User: The target is uL29, a bacterial protein of the large ribosomal subunit, and the sequence may be only one of its domains.
Target sequence: MKAKELIELTTAEIEQKLAQYKEELFNLRFQSATGQLENPARLRQVRKDIARCKTVLRERELGIERRKQG
The binder is a 93-residue minibinder.
Starting design: MDEFDRLGARTRRRMEEKLEELIRQGIDPESAEARRELIRVFIDYVERNGMNVGGGLSKEEVVDRLLAKLEEEGVPSSPYAVIDALIRMHFED

Modelled complex:
């Protein structure tokens, strides 16, 4: 999910998305470890999405508000 | 700490409990039998908690593949090294 889409979500919605991404990352890592991973690029995409969620949550915790895309 | 991080901690504890059980049963904790049982409890526990670990393979084929991966990564036979590796590979960055 792109950063501009995340900033439109509530904190609770972002936390839900983050949990879903972490579960997906587990499943992808397990698939990789067992030789079943078909899309290695998805691992990188999910890691980036997790990082984006964590960044937005941290910024809201610190009181920093991202501007919507202009 | 979110629920996924808590699952990682609970999974480690579940594996440690299984290790204690194996030792009480007189099973060599560094044996291939003990490693297979640790992997099996890892798979069973995470699957019970909603992770998708089968991918169309039998459980024994999944166990065999994880054993091979641990060997490929050079993980020592120590049961704590096996537990640490499985947790790190799937729950940690």
């Amino acid at each position: 999910m792109k950063a501009k889409e995340l900033i439109e979500l509530t904190t609770a919605e972002i936390e839900q998305k983050l949990a879903q991404y972490k579960e997906e990352l587990f499943n992808l890592r397990f698939q990789s470890a067992t030789g079943q991973l078909e899309n290695p690029a998805r691992l990188r995409q999910v890691r980036k999405d997790i990082a984006r969620c964590k960044t937005v949550l941290r910024e809201r915790e610190l009181g920093i508000e991202r501007r919507k895309q202009g | 700490m979110d629920e996924f991080d808590r699952l990682g901690a609970r999974t480690r504890r579940r594996m440690e409990e299984k290790l204690e059980e194996l030792i009480r049963q007189g099973i060599d904790p560094e044996s291939a039998e003990a490693r297979r049982e640790l992997i099996r409890v890892f798979i069973d526990y995470v699957e019970r908690n909603g992770m998708n670990v089968g991918g169309g393979l039998s459980k024994e084929e999944v166990v065999d593949r994880l054993l091979a991966k641990l060997e490929e990564e050079g993980v020592p036979s120590s049961p704590y090294a096996v537990i640490d590796a499985l947790i790190r590979m799937h729950f940690e960055d």
Which part of the target does it sit on?

Expert: Mostly helical surface. The target's Phe26 and Phe30 form a greasy centre, with Leu18, Ala19, Ala33 and Thr34 nearby. Positive charges lie around it (Lys22, Arg29, Lys54), and Gln36 sits in a loop at one edge. The binder's Phe4, Phe42, Val46, Met51, His90 and Phe91 cover Phe26, while its Asp2, Asp5 and Asp93 form salt bridges with Lys22 or Arg29. All of this, structures and verdicts on binding alike, comes from computation and not from experiment, so whether any design really binds is unknown. This design is the first reference.

User: Take the loop between helices 2 and 3. What does G55N do?

Expert: Predicted affinity stays about the same, so the reference stands. Gly55 only grazes the target's Gln36, whereas Asn55 forms a hydrogen bond to it through its backbone. Binder Ile43 loses its contact with Phe30 in the same model, which may offset the gain.

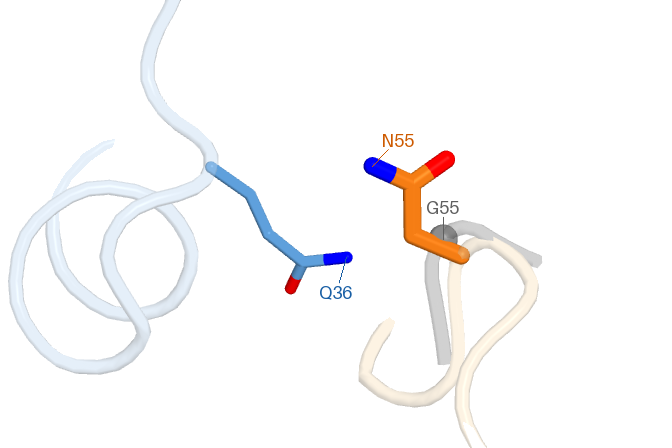
Close-up of G55N beside the target's Gln36, with the old side chain in gray, the new one in orange and the target in blue. The close-ups each come from a single predicted structure, whose polar contacts are dashed; only those that persist from model to model count as bonds in the text.

User: Now the C-terminal end: F91G + D93E, the first in helix 4 and the second in the loop after it?

Expert: Predicted affinity falls sharply, and the reference is kept. In the reference, Phe91 lies against the target's Phe26 and Asp93 pairs with Arg29. The mutant has no reliable modelled placement, so its new contacts can't be read. Glycine has no side chain to cover Phe26, a likely handicap, though the pair doesn't show how much each replacement costs.

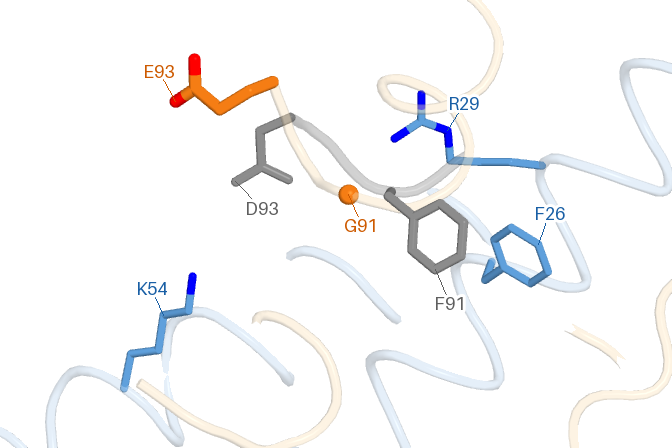
Close-up of F91G and D93E, with the target's Phe26, Arg29 and Lys54.

User: What about a broader mutant, V46A + L57K + K69I + M89F, spread over helix 2, the following loop, helix 3 and helix 4?

Expert: This one also brings a sharp drop in predicted affinity; the reference is unchanged. Val46 touches the target's Phe26, Leu57 touches Gln36, Lys69 touches Ala33, and Met89 only brushes Arg29 and Ala33. The mutant's pose is too uncertain to show what replaces those contacts, and with four replacements together the cause stays open.

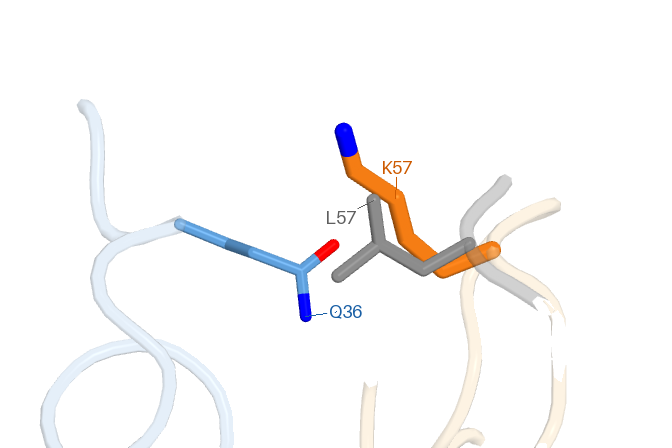
Close-up of L57K near the target's Gln36, with the variant laid onto the earlier design's pose.

User: And V46L + D93N, in helix 2 and the C-terminal loop?

Expert: Again predicted affinity falls a long way, and the reference remains. Leu46 still packs against the target's Phe26, but Asn93 has no steady contact where Asp93 had a salt bridge with Arg29. Elsewhere, binder Phe42 loses Phe26, Ile43 loses Phe30, and Asn52 loses its backbone hydrogen bond to the target's Asn27. Asparagine's lack of charge may contribute, but the losses are wide and the two replacements aren't separated.

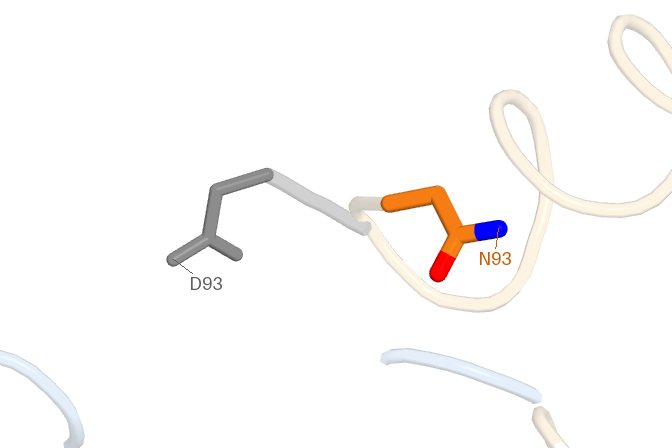
Close-up of D93N, with the old binder laid onto the new pose and no target residue close enough to be drawn.

User: Consider F4Y + F42Y + V46A + L57F, which touches helix 1, helix 2 and the loop after it. How does it compare?

Expert: Much weaker binding is predicted, so the reference holds its place. Phe4 packs against the target's Lys22, Glu23 and Phe26; Phe42 covers Phe26 and Phe30. Tyrosine keeps the ring but adds a polar hydroxyl, which may suit a greasy surface less well. No dependable pose exists for the mutant, and the group can't be divided into individual costs.

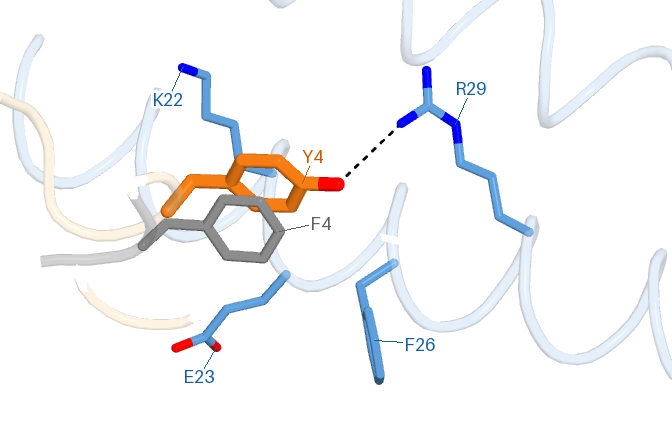
Close-up of F4Y, with the target's Lys22, Glu23, Phe26 and Arg29.

User: What if the last residue alone changes, D93R?

Expert: Predicted affinity falls, plainly but not drastically, and the reference is retained. Asp93's salt bridge with the target's Arg29 goes; Arg93 has only a backbone hydrogen bond to that residue. Ile43 also loses Phe30. The likely reason is charge: arginine places a positive group near a positive part of the target.

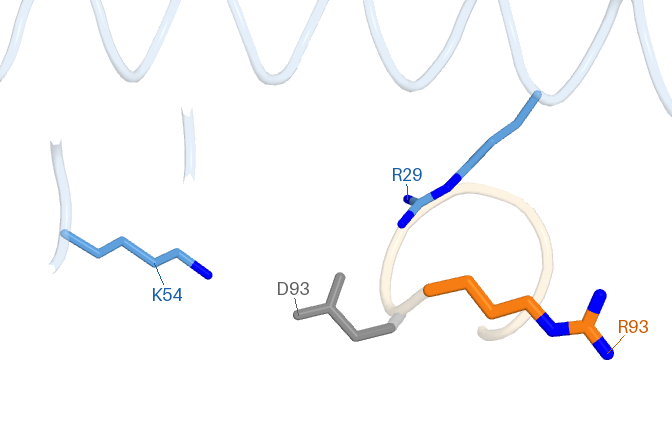
Close-up of D93R, with the target's Arg29 and Lys54.

User: How about G54D + G55D + L66Y + F91A, two loop positions plus one each in helices 3 and 4?

Expert: Predicted affinity drops severely, leaving the reference as it was. The glycines merely graze the target's Gln36, but Leu66 packs on Phe30 and Thr34, and Phe91 on Phe26. Alanine at 91 offers far less nonpolar surface than phenylalanine, a plausible part of the loss. The mutant's placement isn't trustworthy, and no single replacement can be blamed.

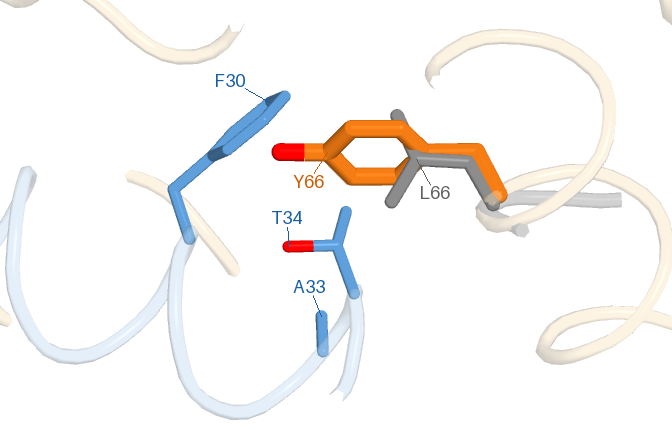
Close-up of L66Y near the target's Phe30, Ala33 and Thr34, with the variant laid onto the earlier design's pose.

User: And N52Q + D93A, one in the loop after helix 2 and one at the C-terminus?

Expert: There is little change in predicted affinity, and the reference carries on. Gln52 keeps the backbone hydrogen bond to the target's Asn27 and adds side-chain packing there, perhaps because it is longer. Ala93 gives up the salt bridge with Arg29 and barely reaches Arg29 or Lys54. Ile43 loses Phe30. One replacement could be masking the other's effect.

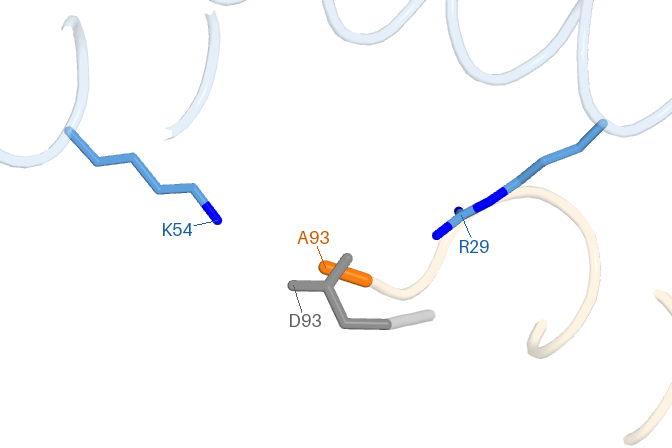
Close-up of D93A, with the target's Arg29 and Lys54.

User: Next, H90F in helix 4?

Expert: Predicted affinity rises, and this mutant becomes the reference. His90 already touches the target's Phe26, Arg29 and Phe30; Phe90 keeps all three and adds Ala33. A less polar ring probably suits this greasy patch better. The gain comes despite lost contacts from Ile43 to Phe30, Leu66 to Thr34 and Lys69 to Ala33, while Asp2 picks up Ala19.

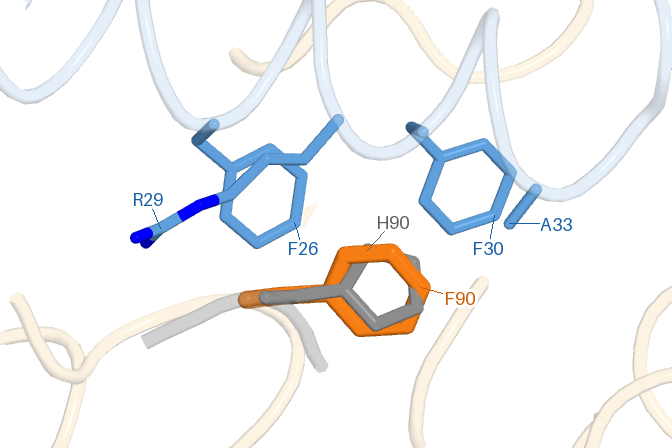
Close-up of H90F, with the target's Phe26, Arg29, Phe30 and Ala33.

User: With Phe90 in place, what does V46A do on its own in helix 2?

Expert: Predicted affinity hardly moves, so the H90F design stays the reference. Ala46 still packs on the target's Phe26, as Val46 did, and binder Val53 gains a contact with the same ring. That neighbour may make up for the smaller side chain.

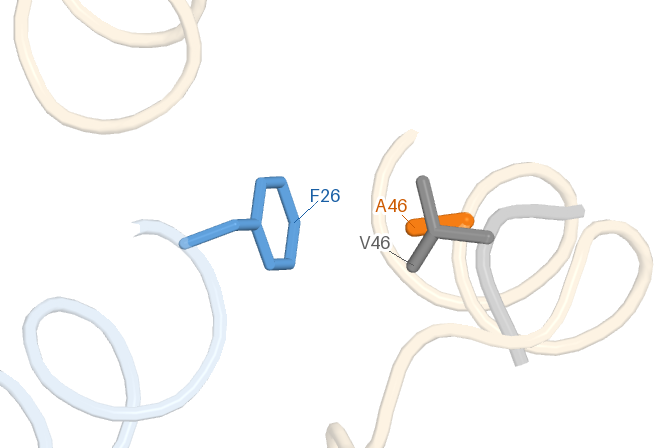
Close-up of V46A, with the target's Phe26.

User: What about V41F + N52K + G54H + G55N, one position in helix 2 and three in the loop?

Expert: Binding is predicted to strengthen, and all four replacements carry forward in the new reference. Lys52 keeps the backbone hydrogen bond to the target's Asn27 and now packs on it too, as its longer side chain might allow. Asn55 gains a backbone hydrogen bond to Gln36. His54 still only grazes Gln36, and position 41 has no steady target contact before or after. Asp2 packs on Lys22 and Lys69 on Ala33 again. The credit belongs to the group.

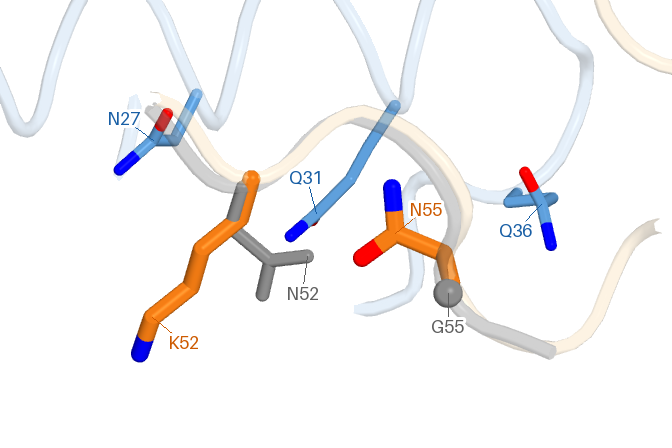
Close-up of N52K and G55N, with the target's Asn27, Gln31 and Gln36.

User: From there, M51V, in the same loop?

Expert: Predicted affinity falls steeply, and the reference doesn't change. Met51 packs on the target's Glu23 and Phe26; Val51 keeps only Phe26, probably because it is shorter. Lys52 loses both its backbone hydrogen bond to Asn27 and its packing there, though Leu66 regains Thr34. Here a single replacement accounts for the whole drop.

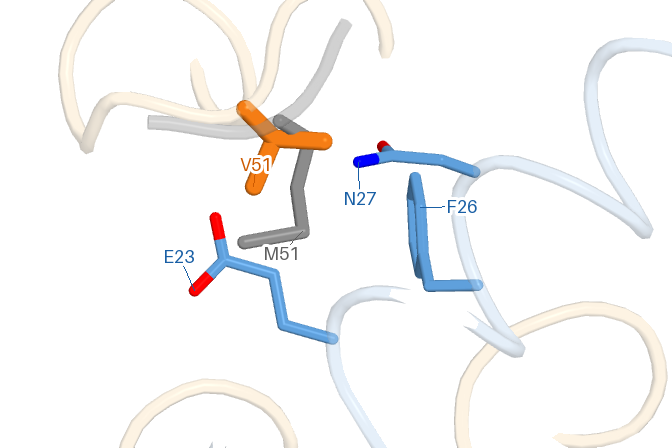
Close-up of M51V, with the target's Glu23, Phe26 and Asn27.

User: And G8R + F91M, in helices 1 and 4?

Expert: Predicted affinity rises once more, making this mutant the reference. Met91 still covers the target's Phe26, as a large nonpolar side chain can. Arg8, like Gly8, has no steady contact. Elsewhere Asp2 gains Leu18 and Asp93 gains a salt bridge with Lys22, while Lys69 loses Ala33. The contacts don't settle how the two replacements share the benefit.

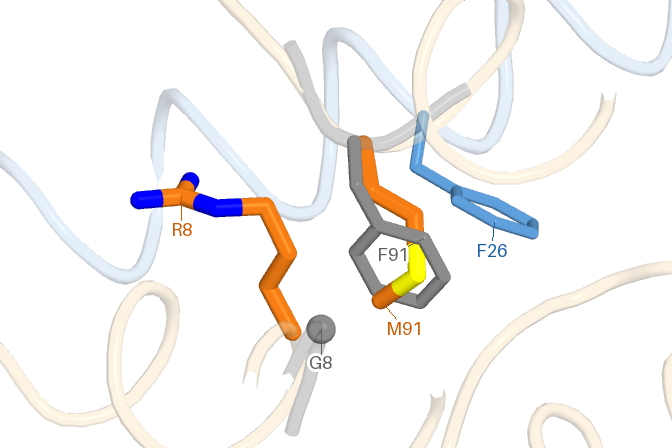
Close-up of F91M and G8R, with the target's Phe26.

User: Then F4I + R65M, in helices 1 and 3?

Expert: A large loss of predicted affinity follows, and the reference is kept. Phe4 now packs on the target's Ala19, Lys22, Glu23 and Phe26. The side chain of Arg65 hydrogen-bonds to the backbone of Thr34, which methionine's nonpolar side chain is poorly suited to replace. The model can't place this mutant with confidence, and the two costs remain entangled.

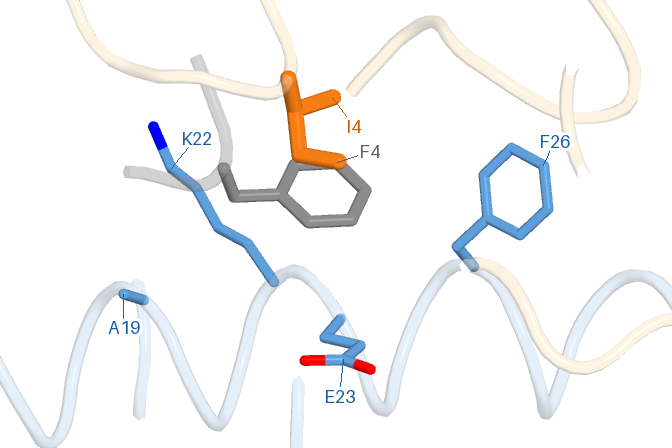
Close-up of F4I, with the target's Ala19, Lys22, Glu23 and Phe26.

User: What does L57F do by itself, in the loop before helix 3?

Expert: Predicted affinity is roughly level, so the reference continues. Leu57 packs on the target's Gln36, whereas Phe57 just skims Thr34 and Gly35. Asn55 trades its backbone hydrogen bond to Gln36 for packing on Gln31, and Asp2 gains Glu15. These gains and losses may simply cancel.

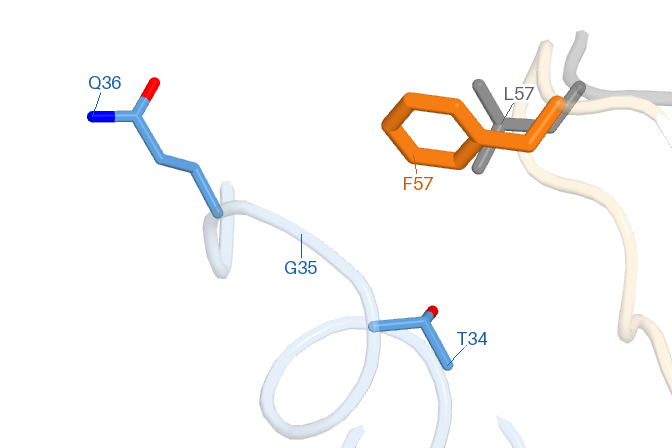
Close-up of L57F, with the target's Thr34, Gly35 and Gln36.

User: And F4G alone, in helix 1?

Expert: Predicted affinity collapses, and the reference stays. Phe4's contacts with the target's Ala19, Lys22, Glu23 and Phe26 all depend on a side chain that glycine lacks, which is the likely reason. The modelled pose is no longer reliable, but only one residue differs, so the loss traces to position 4.

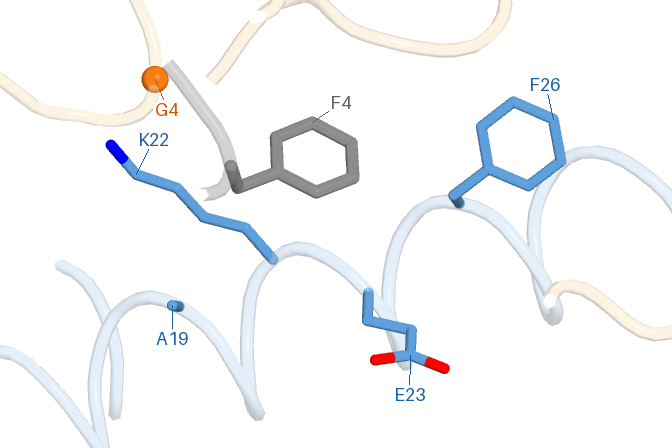
Close-up of F4G near the target's Ala19, Lys22, Glu23 and Phe26, with the variant laid onto the earlier design's pose.

User: How does F4M + F42Q + R65E + E92D fare, across helices 1, 2 and 3 and the C-terminal loop?

Expert: Far weaker binding is predicted, and the reference is untouched. Phe42 packs on the target's Phe26, where glutamine's polar side chain is probably a poorer match. Arg65 holds the backbone of Thr34, and Glu92 makes a backbone hydrogen bond to Arg29. No credible pose shows what survives, and the four effects can't be told apart.

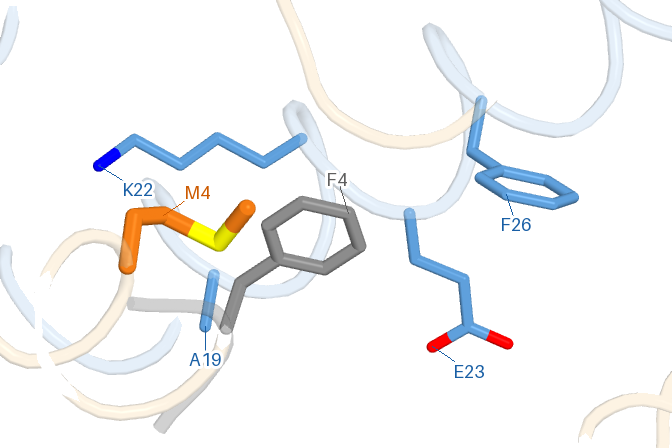
Close-up of F4M near the target's Ala19, Lys22, Glu23 and Phe26, with the variant laid onto the earlier design's pose.

User: Which design ends up on top?

Expert: The G8R + F91M mutant, which also carries H90F and V41F + N52K + G54H + G55N. Its predicted affinity is far above that of the starting design.
Final design: MDEFDRLRARTRRRMEEKLEELIRQGIDPESAEARRELIRFFIDYVERNGMKVHNGLSKEEVVDRLLAKLEEEGVPSSPYAVIDALIRMFMED

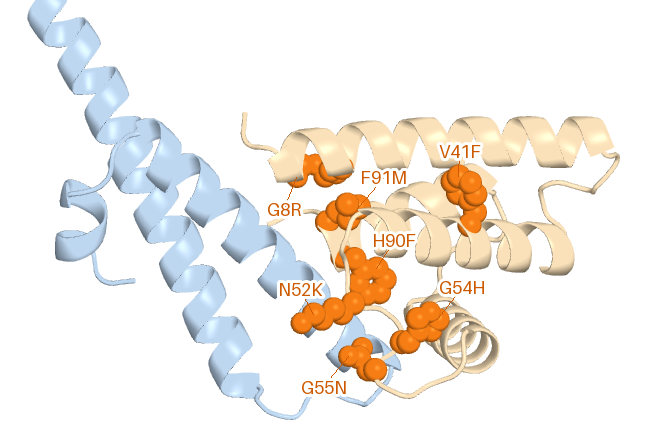
The whole final complex, with the target in pale blue, the binder in pale orange and the side chains that differ from the start as orange spheres.

User: So what does this target want from a binder?

Expert: The predictions favor large nonpolar side chains over the target's Phe26 and Phe30. Phenylalanine at 90 improves on histidine by itself. Phe4 looks essential, since glycine alone is very costly; tyrosine, isoleucine and methionine there appear only in groups that do badly, so their own effects are unknown. The same doubt covers changes to Phe42. Position 91 accepts methionine within an improving pair, while glycine and alanine occur only in failing groups. Met51 is worth keeping, because shortening it to valine costs a lot. Val46 is more forgiving: alanine alone changes little.

Around that centre, the predictions favor negative charge facing the target's Lys22, Arg29 and Lys54. Asp2 and Asp5 serve Lys22 and are never varied; Asp93 reaches Lys22 and Lys54 in the final model. Arginine at 93 is the clear thing to avoid, whereas alanine is tolerated alongside N52Q. Arg65, through its hydrogen bond to the backbone of Thr34, is a sensible residue to keep, though its replacements are never tested alone.

At the edge, the loop can reach Asn27 and Gln36 through backbone hydrogen bonds. Lys52 and Asn55 belong to an improving group, but G55N alone is neutral in the starting design. Position 57 takes leucine or phenylalanine about equally well; lysine there is seen only in a failing group.